Side-chain replacements in an antibody Fv against a CesT family chaperone

The target is a Tir chaperone protein (CesT) family protein from Succinivibrio.

Target sequence: MNFSKIIKKLSTVLDVELENAGGVCGIEIDGIPVIMQDCNDLILLRSDLGVLPEKNRERILSASLEANYLYQGTGGCTLAINGDTDHLCIQRYDFNERLDSPDDIAIMIQKFVYACKIWKSMLDDTNEQTTENNITKKENSLFESGIMP

Starting Fv, with the heavy and light chains each numbered sequentially: VH: DVQLQESGPSLVKPSQTLSLTCSVTGDIRFAFTISWIRKFPGNRLEYMGYVNLFDVTRYNPSLKSRISITRDTSKNQYYLDLNSVTTEDTATYYCANLFLDYWGQGTLVTVSA VL: DIVLTQSPATLSVTPGNSVSLSCRASQSVSNYLHWYQQKSHESPRLLIKAASTRESGIPSRFSGSGSGTDFTLSINSVETEDFGMYFCQQSKQRIKTFGGGTKLEIK

Modelled complex:
Amino acid sequence: MNFSKIIKKLSTVLDVELENAGGVCGIEIDGIPVIMQDCNDLILLRSDLGVLPEKNRERILSASLEANYLYQGTGGCTLAINGDTDHLCIQRYDFNERLDSPDDIAIMIQKFVYACKIWKSMLDDTNEQTTENNITKKENSLFESGIMP
Amino acid sequence: DVQLQESGPSLVKPSQTLSLTCSVTGDIRFAFTISWIRKFPGNRLEYMGYVNLFDVTRYNPSLKSRISITRDTSKNQYYLDLNSVTTEDTATYYCANLFLDYWGQGTLVTVSA
Amino acid sequence: DIVLTQSPATLSVTPGNSVSLSCRASQSVSNYLHWYQQKSHESPRLLIKAASTRESGIPSRFSGSGSGTDFTLSINSVETEDFGMYFCQQSKQRIKTFGGGTKLEIK
């Protein structure tokens, strides 16, 4: 199944319009920006989780690398740093041939978004703690519920 | 999957510190953020707070500065300390993951002289 | 803090009949409202997440609806295993809150 067919099936599953823009498709699920990229026999999912904070930076980097080991802390995803933005990012690839049914495509997205939400929640907590320490802030909503894994 | 289990004393005297442990086995992804929740007599649930993998904590304002939630970096163990307890702190205490879809079995703690 | 008010406090029903449980939030929680079941001597069990999404393994007779401040849990054709406490919970804020609960009991 090629990338265009995968995107069409996903559009049906999610009941939203999706466009294959030159081998790239973007969508937001539960506040998570998800970019899907055509890599021929592979589909690459990626998400920018946000600013890598200065506070706790060594611990965050160390925990990210430990989570990448055997993929045990990421559910098959890879944590990375975008060196141009200094943002923590998460990515996953899957083989197109394993995405035969709408259910397989939905499970792939759900697993990816679940991992994104875990890591983004912890990153946001660190960044908001820094803001709270420096400036009085509004008690803002943060949700940690949503699409299950 | 993941399993969570609370442990600690079932009886604590007023004015002392209530200390509980949450032990986590299985898929560690579900233990990166651990919450504590308690259920009072009369079936009222109260979310107490959480600690995450980066040791960031958030506490229910109703507990003010009495509460501390910590974790052991070398173990999959998470700790609740509640200072200066009174009989009003008698409850069943639960630990749960970030999304509150995995809960421990709960442990009843009675605060009594 | 966001207060969740559940009604009724107790709901008596004959098995086979359908019921609706209400949860009202003191301010909008968008769709970040979740429903839990708790039977005697058990831990809470997630039934419905994000107002209307059934958790894996939950029977189709359970459904949720609503958004903002008014939410409903519906149980079609109540079975004897459904009796117990039902709680709503919001995750709009990091410090979550629960409703006071609705006890579902046999009539």
């Amino acid at each position: 199944m090629n990338f265009s067919k995968i995107i069409k099936k996903l559009s049906t599953v999610l009941d939203v319009e999706l466009e294959n823009a030159g081998g790239v498709c973007g969508i937001e699920i539960d506040g998570i920006p998800v970019i899907m990229q055509d890599c021929n026999d592979l589909i690459l999912l990626r998400s920018d989780l946000g600013v890598l904070p200065e506070k706790n930076r060594e611990r965050i980097l160390s925990a990210s690398l430990e989570a990448n080991y055997l993929y045990q802390g990421t559910g098959g995803c890879t944590l990375a740093i975008n060196g141009d933005t200094d943002h923590l990012c998460i990515q996953r690839y899957d083989f197109n041939e394993r995405l035969d049914s709408p259910d397989d495509i939905a499970i792939m997205i759900q697993k990816f978004v679940y991992a994104c939400k875990i890591w983004k929640s912890m990153l946001d907590d660190t960044n908001e703690q820094t803001t709270e320490n420096n400036i009085t802030k509004k008690e803002n909503s943060l949700f940690e519920s949503g699409i299950m894994p | 999957d993941v399993q969570l289990q609370e442990s600690g004393p079932s009886l604590v005297k007023p004015s002392q510190t209530l200390s509980l442990t949450c032990s986590v086995t299985g898929d560690i992804r579900f233990a990166f953020t651990i919450s504590w929740i308690r259920k009072f007599p009369g079936n009222r649930l109260e979310y107490m707070g959480y600690v995450n993998l980066f040791d960031v904590t958030r506490y229910n304002p109703s507990l003010k500065s009495r509460i501390s939630i910590t974790r052991d970096t070398s173990k999959n163990q998470y700790y609740l300390d509640l200072n200066s307890v009174t009989t009003e702190d008698t409850a069943t205490y639960y630990c749960a993951n970030l999304f509150l879809d995995y809960w421990g079995q709960g442990t009843l703690v009675t605060v009594s002289a | 803090d966001i207060v969740l008010t559940q009604s009724p406090a107790t709901l008596s029903v004959t098995p086979g009949n359908s019921v609706s449980l209400s949860c009202r939030a003191s301010q909008s929680v968008s769709n970040y409202l979740h429903w839990y079941q708790q039977k005697s001597h058990e831990s809470p069990r997630l039934l419905i997440k994000a107002a209307s999404t059934r958790e894996s393994g939950i029977p189709s007779r359970f459904s949720g609806s609503g958004s903002g401040t008014d939410f409903t849990l519906s149980i079609n054709s109540v079975e004897t295993e459904d009796f117990g406490m039902y709680f709503c919970q919001q995750s709009k804020q990091r410090i979550k809150t629960f409703g006071g609960g609705t006890k579902l009991e046999i009539k």

Every structure and outcome described here is a prediction, and none rests on a binding measurement.

Step 1 makes the replacement T33S in the first binding loop of the heavy chain, CDR-H1, where the threonine only grazes target M122. The change is predicted to diminish binding. Serine keeps the same faint contact, but nearby heavy R29 loses its packing against target G73 and G75. Threonine's extra methyl group may help hold the loop in shape. The starting Fv remains the best design so far.

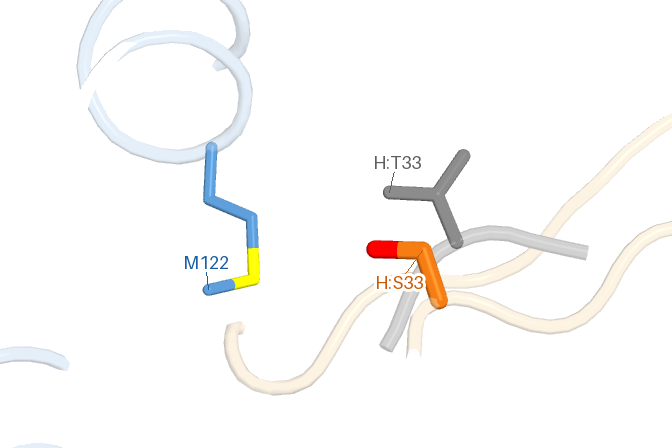
Heavy T33S beside target M122, with the old side chain in gray, the new one in orange and target residues in blue. Dashes in these pictures mark polar contacts in a single prediction; only those that persist from model to model count as bonds in the text.

Step 2 combines heavy I28V and F32R, both in CDR-H1. I28 brushes target Q72, while F32 rests against target G73, I118, W119 and M122. By the model, this variant is less likely to bind. V28 has no steady contact, and R32 retains only I118 and M122. A charged group probably suits this nonpolar patch poorly, although the shorter side chain at 28 may also contribute. Neither replacement is kept.

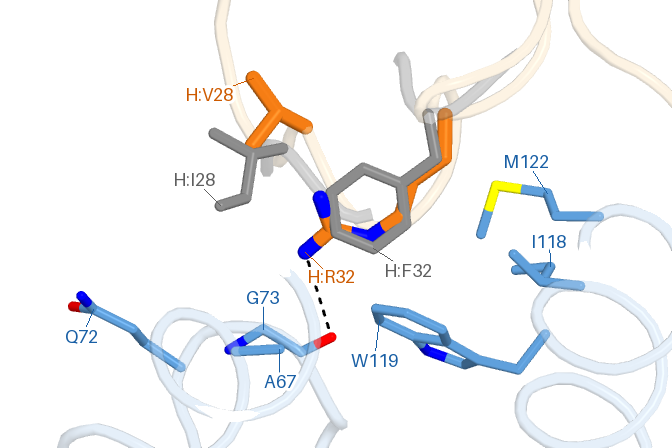
Heavy F32R and I28V with target A67, Q72, G73, I118, W119 and M122.

Step 3 introduces heavy I28L and R29L. The isoleucine lies at the edge of target Q72, and the arginine runs along the target loop of G73, T74 and G75. Together the replacements are predicted to boost binding. L28 now packs against Q72, and L29 reaches T74 and the helix residues A115 and I118, though heavy F54 loses contact with target W119. Burying leucine against nonpolar side chains is a plausible source of the gain, but the two effects cannot be separated. This becomes the best design so far.

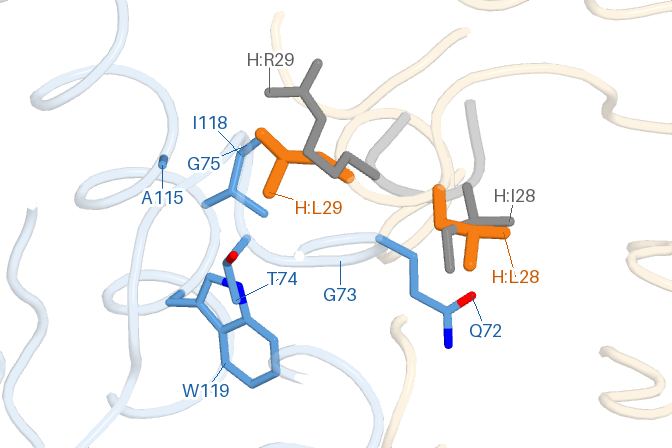
Heavy R29L and I28L with target Q72, G73, T74, G75, A115, I118 and W119.

In step 4 the replacements are heavy L29E and F30Y. L29 sits against target T74, A115 and I118, and F30 against target Y114. The pair is predicted to destabilize the complex. Y30 still packs on Y114, whereas E29 touches G73 and I118 and gives up T74 and A115. New contacts elsewhere, including those of light Y32 and S91 with target I147, do not compensate. The likely cost is that of moving a carboxylate out of water onto a nonpolar surface. The step 3 design stands.

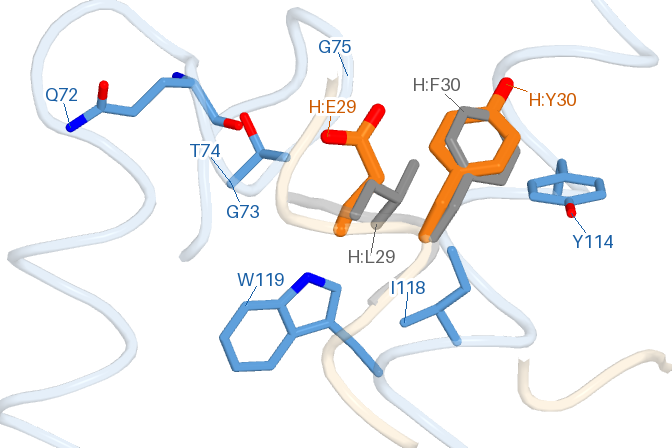
Heavy L29E and F30Y with target Q72, G73, T74, G75, Y114, I118 and W119.

Step 5 lengthens two acidic side chains with heavy D27E and D55E. D27 is in marginal contact with target Q72, and D55, in CDR-H2, forms a salt bridge with target R59. Predicted binding is essentially unchanged. E27 skims Q72 and G75, while E55 preserves the salt bridge and adds some packing on R59. The long, flexible arginine can apparently pair with either acid. With no clear gain, the replacements are set aside.

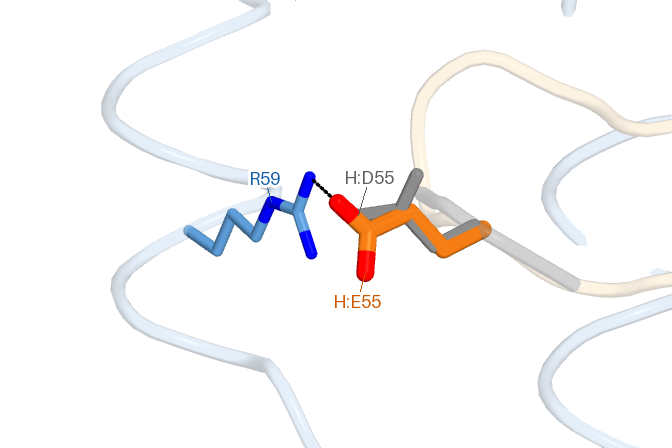
Heavy D55E and target R59.

Step 6 pairs heavy D55Y with heavy L98N. D55 is the charge partner of target R59, and L98, in CDR-H3, packs on I147 near the target's C terminus. The model makes this design less likely to bind. Y55 lies against R59 but cannot form a salt bridge, and N98 leaves I147 for only glancing contact with target I118 and S121. Neighboring contacts rearrange, with heavy N52 and L53 losing their hydrogen bonds to target D125 and R59. Since glutamate was tolerated at 55, the missing charge is a reasonable suspect, though L98N may share responsibility. Both are discarded.

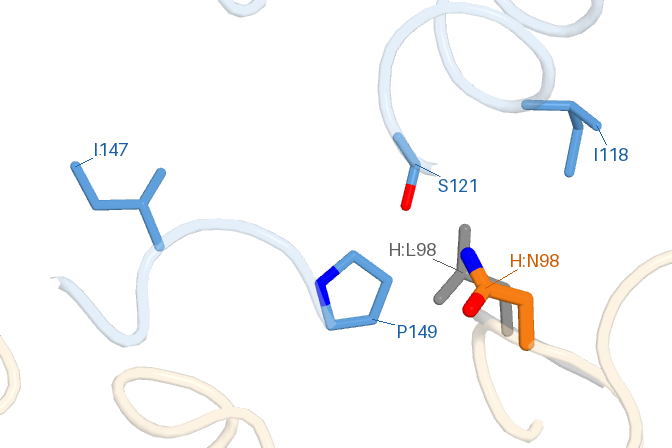
Heavy L98N with target I118, S121, I147 and P149.

Step 7 places threonine at two sites, through heavy D27T and F54T. D27 has only its light contact with target Q72, while F54, in CDR-H2, packs among target R59, I60, A63 and M122. A large destabilization of the complex is predicted. T27 touches Q72 as faintly as before. T54 makes hydrogen bonds with R59 and target T126 but no longer reaches I60 or A63, and the hydrogen bonds of heavy N52 and L53 disappear again. Threonine is probably too small and polar to fill the space between these helices, although its effect is not isolated. The step 3 design is retained.

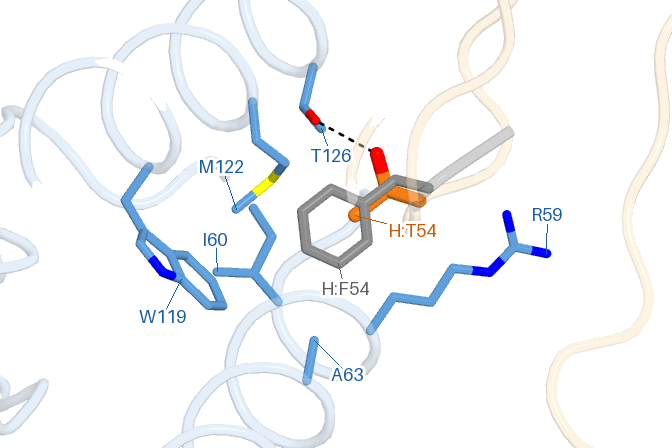
Heavy F54T with target R59, I60, A63, W119, M122 and T126.

Step 8 alters both chains, with heavy F99R in CDR-H3 and light R94Y in CDR-L3. F99 packs against target Y114, K117 and I118 and the tail residues I147, M148 and P149. R94 forms salt bridges with target D125 and E128. This combination is predicted to diminish binding sharply. The Fv adopts a different pose, in which R99 pairs with target E66 and Y94 lies on target L70. Removing a hydrophobic anchor and a charged anchor at once probably leaves too little to hold the original arrangement. Neither replacement goes forward.

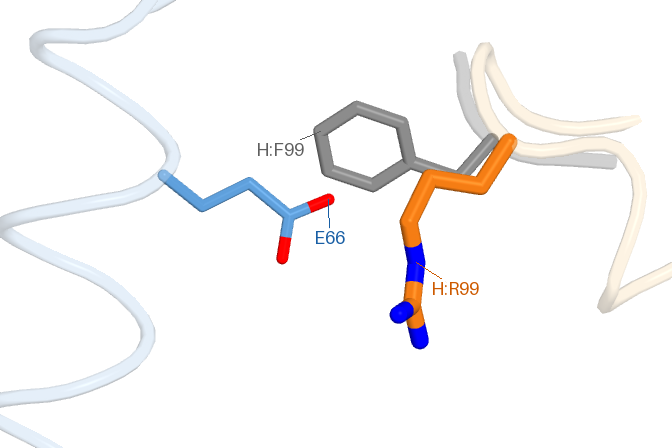
Heavy F99R and target E66, with the old binder superimposed on the new pose.

Step 9 makes heavy F30Y alone, at the position that packs on target Y114. The stability of the complex is predicted to stay about the same. Tyrosine keeps the ring contact, and its hydroxyl adds no evident interaction. This suggests that L29E was the damaging replacement in step 4. The best design so far keeps F30.

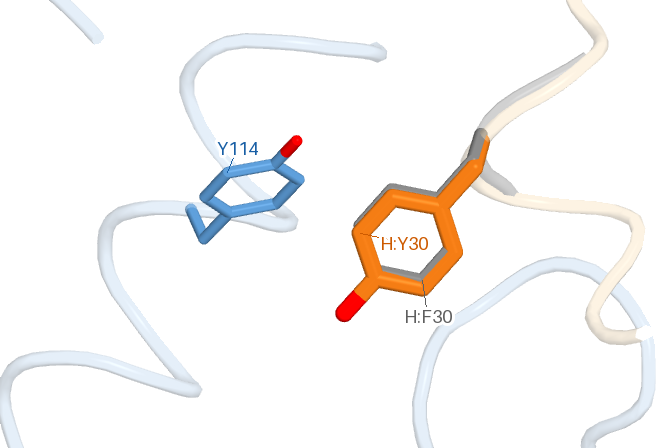
Heavy F30Y and target Y114.

Step 10 joins heavy D101S to light R94Y. D101, in CDR-H3, is hydrogen bonded to target Y114, and R94 pairs with target D125 and E128. The resulting Fv is far less likely to bind, by the model. The pose shifts, S101 has no stable contact, and heavy N97 also loses a hydrogen bond to Y114. Y94 packs on D125 and hydrogen bonds to E128, but a neutral ring cannot balance their charges. Both designs carrying R94Y fare much worse, which points to a need for the positive charge, though each includes a second replacement. This pair is dropped.

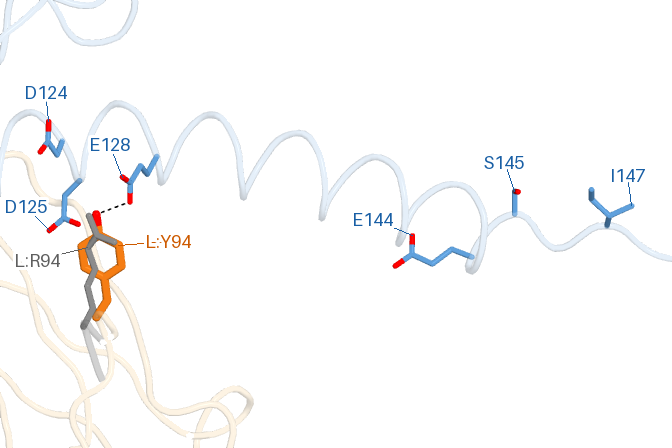
Light R94Y with target D124, D125, E128, E144, S145 and I147.

Step 11 exchanges aromatic and aliphatic side chains through heavy L28F and F54L. L28 rests on target Q72, and F54 on target R59, I60, A63 and M122. Binding is predicted to be greatly diminished. F28 adds contact with target G73. L54 keeps R59, I60 and M122 and gains target T126, but it loses A63, and the hydrogen bonds of heavy N52 and L53 are lost as in step 7. Hydrophobicity alone may be insufficient at 54, where a broad ring could help seat the whole loop. A penalty from F28 cannot be excluded, and the step 3 design remains in place.

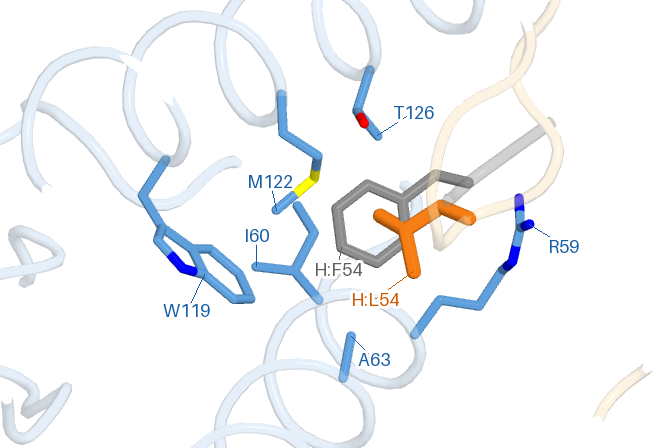
Heavy F54L with target R59, I60, A63, W119, M122 and T126.

Step 12 makes heavy L98E and D101E in CDR-H3. L98 contacts target I147, and D101 hydrogen bonds to target Y114. The two are predicted to stabilize the complex. E98 trades the tail contact for packing on target I118 and a hydrogen bond to target S121. E101 keeps the bond to Y114 and also packs against it, as heavy L29 now does too. Glutamate's length may explain the gain, since the shorter N98 of step 6 scarcely reached I118 and S121, but neither replacement is tested alone. Both enter the best design so far.

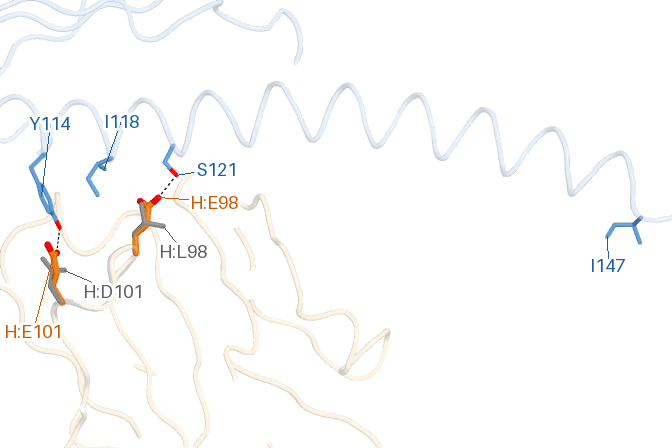
Heavy L98E and D101E with target Y114, I118, S121 and I147.

Step 13 is the single replacement heavy F32L, where the ring touches target G73, I118, W119 and M122. The model finds this variant more likely to bind. L32 gives up G73 but keeps the three hydrophobic partners. Heavy L53 gains packing on target A63 and W119, and the backbone of heavy F54 hydrogen bonds to target N56. Some contacts are lost, namely heavy N52 with target D125, F54 with target R59, and heavy E98 with I118. Leucine, unlike the arginine of step 2, keeps the site nonpolar, and its smaller size may let CDR-H2 settle more closely. It is carried forward.

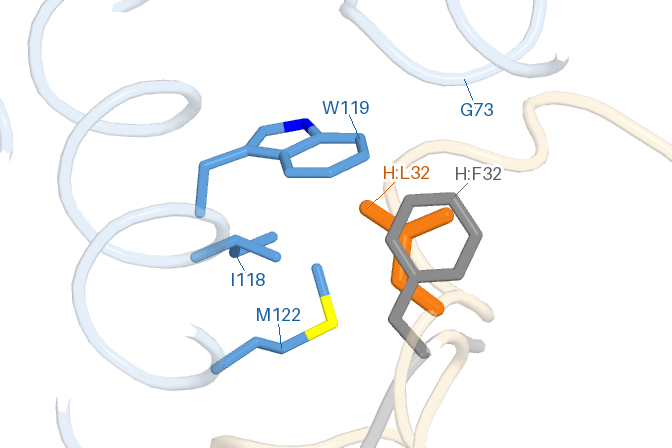
Heavy F32L with target G73, I118, W119 and M122.

Step 14 combines heavy L29H and L32F. L29 packs on target T74, Y114, A115 and I118, and L32 on target I118, W119 and M122. These replacements are predicted to diminish binding. H29 loses all of leucine's partners and merely brushes target Q72, F32 regains target G73, and heavy R58 loses a salt bridge to target E128. Undoing step 13 probably accounts for some of the decline, and the more polar histidine appears to fit poorly at 29. Neither is adopted.

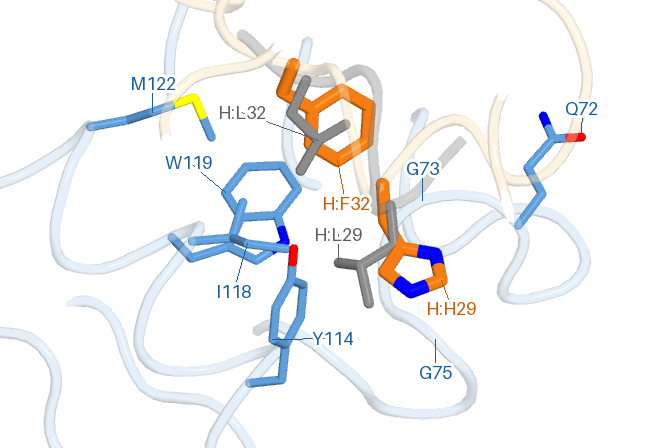
Heavy L29H and L32F with target Q72, G73, G75, Y114, I118, W119 and M122.

The best design overall is that of step 13, which carries heavy I28L, R29L, F32L, L98E and D101E. By the model, it is far more likely to bind than the starting Fv, and its interface is predicted with confidence.

Final sequence: VH: DVQLQESGPSLVKPSQTLSLTCSVTGDLLFALTISWIRKFPGNRLEYMGYVNLFDVTRYNPSLKSRISITRDTSKNQYYLDLNSVTTEDTATYYCANEFLEYWGQGTLVTVSA VL: DIVLTQSPATLSVTPGNSVSLSCRASQSVSNYLHWYQQKSHESPRLLIKAASTRESGIPSRFSGSGSGTDFTLSINSVETEDFGMYFCQQSKQRIKTFGGGTKLEIK

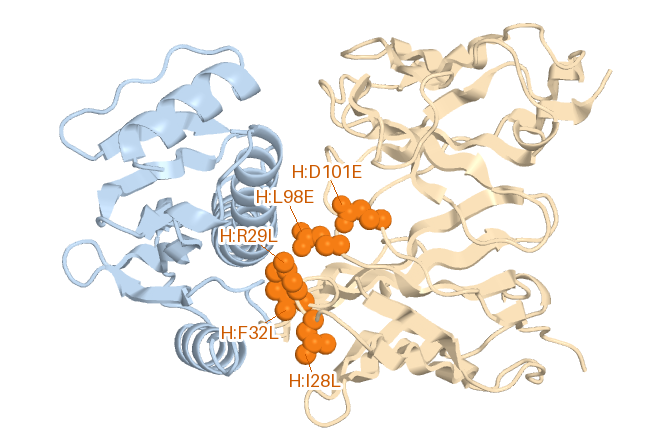
The final complex, with the target in pale blue, the binder in pale orange and the side chains that differ from the start as orange spheres.

Against this target, the predictions favor a nonpolar center covering Y114, A115, I118, W119 and M122 and extending to I60 and A63. Leucine suits heavy 29 and 32, with heavy L28 and L53 alongside. The best designs keep phenylalanine at heavy 54 and 99 and threonine at heavy 33, while heavy 30 accepts phenylalanine or tyrosine.

Around that center, the predictions favor matched polar partners: an acid at heavy 55 for target R59, glutamates at heavy 98 and 101 for target S121 and Y114, and arginines at light 94 and heavy 58 for the acidic stretch of target D125, E128 and E132. They argue against charged or polar side chains at heavy 29, 32 and 99, smaller ones at heavy 33 and 54, and tyrosine in place of a salt bridge, although most of this evidence comes from paired replacements.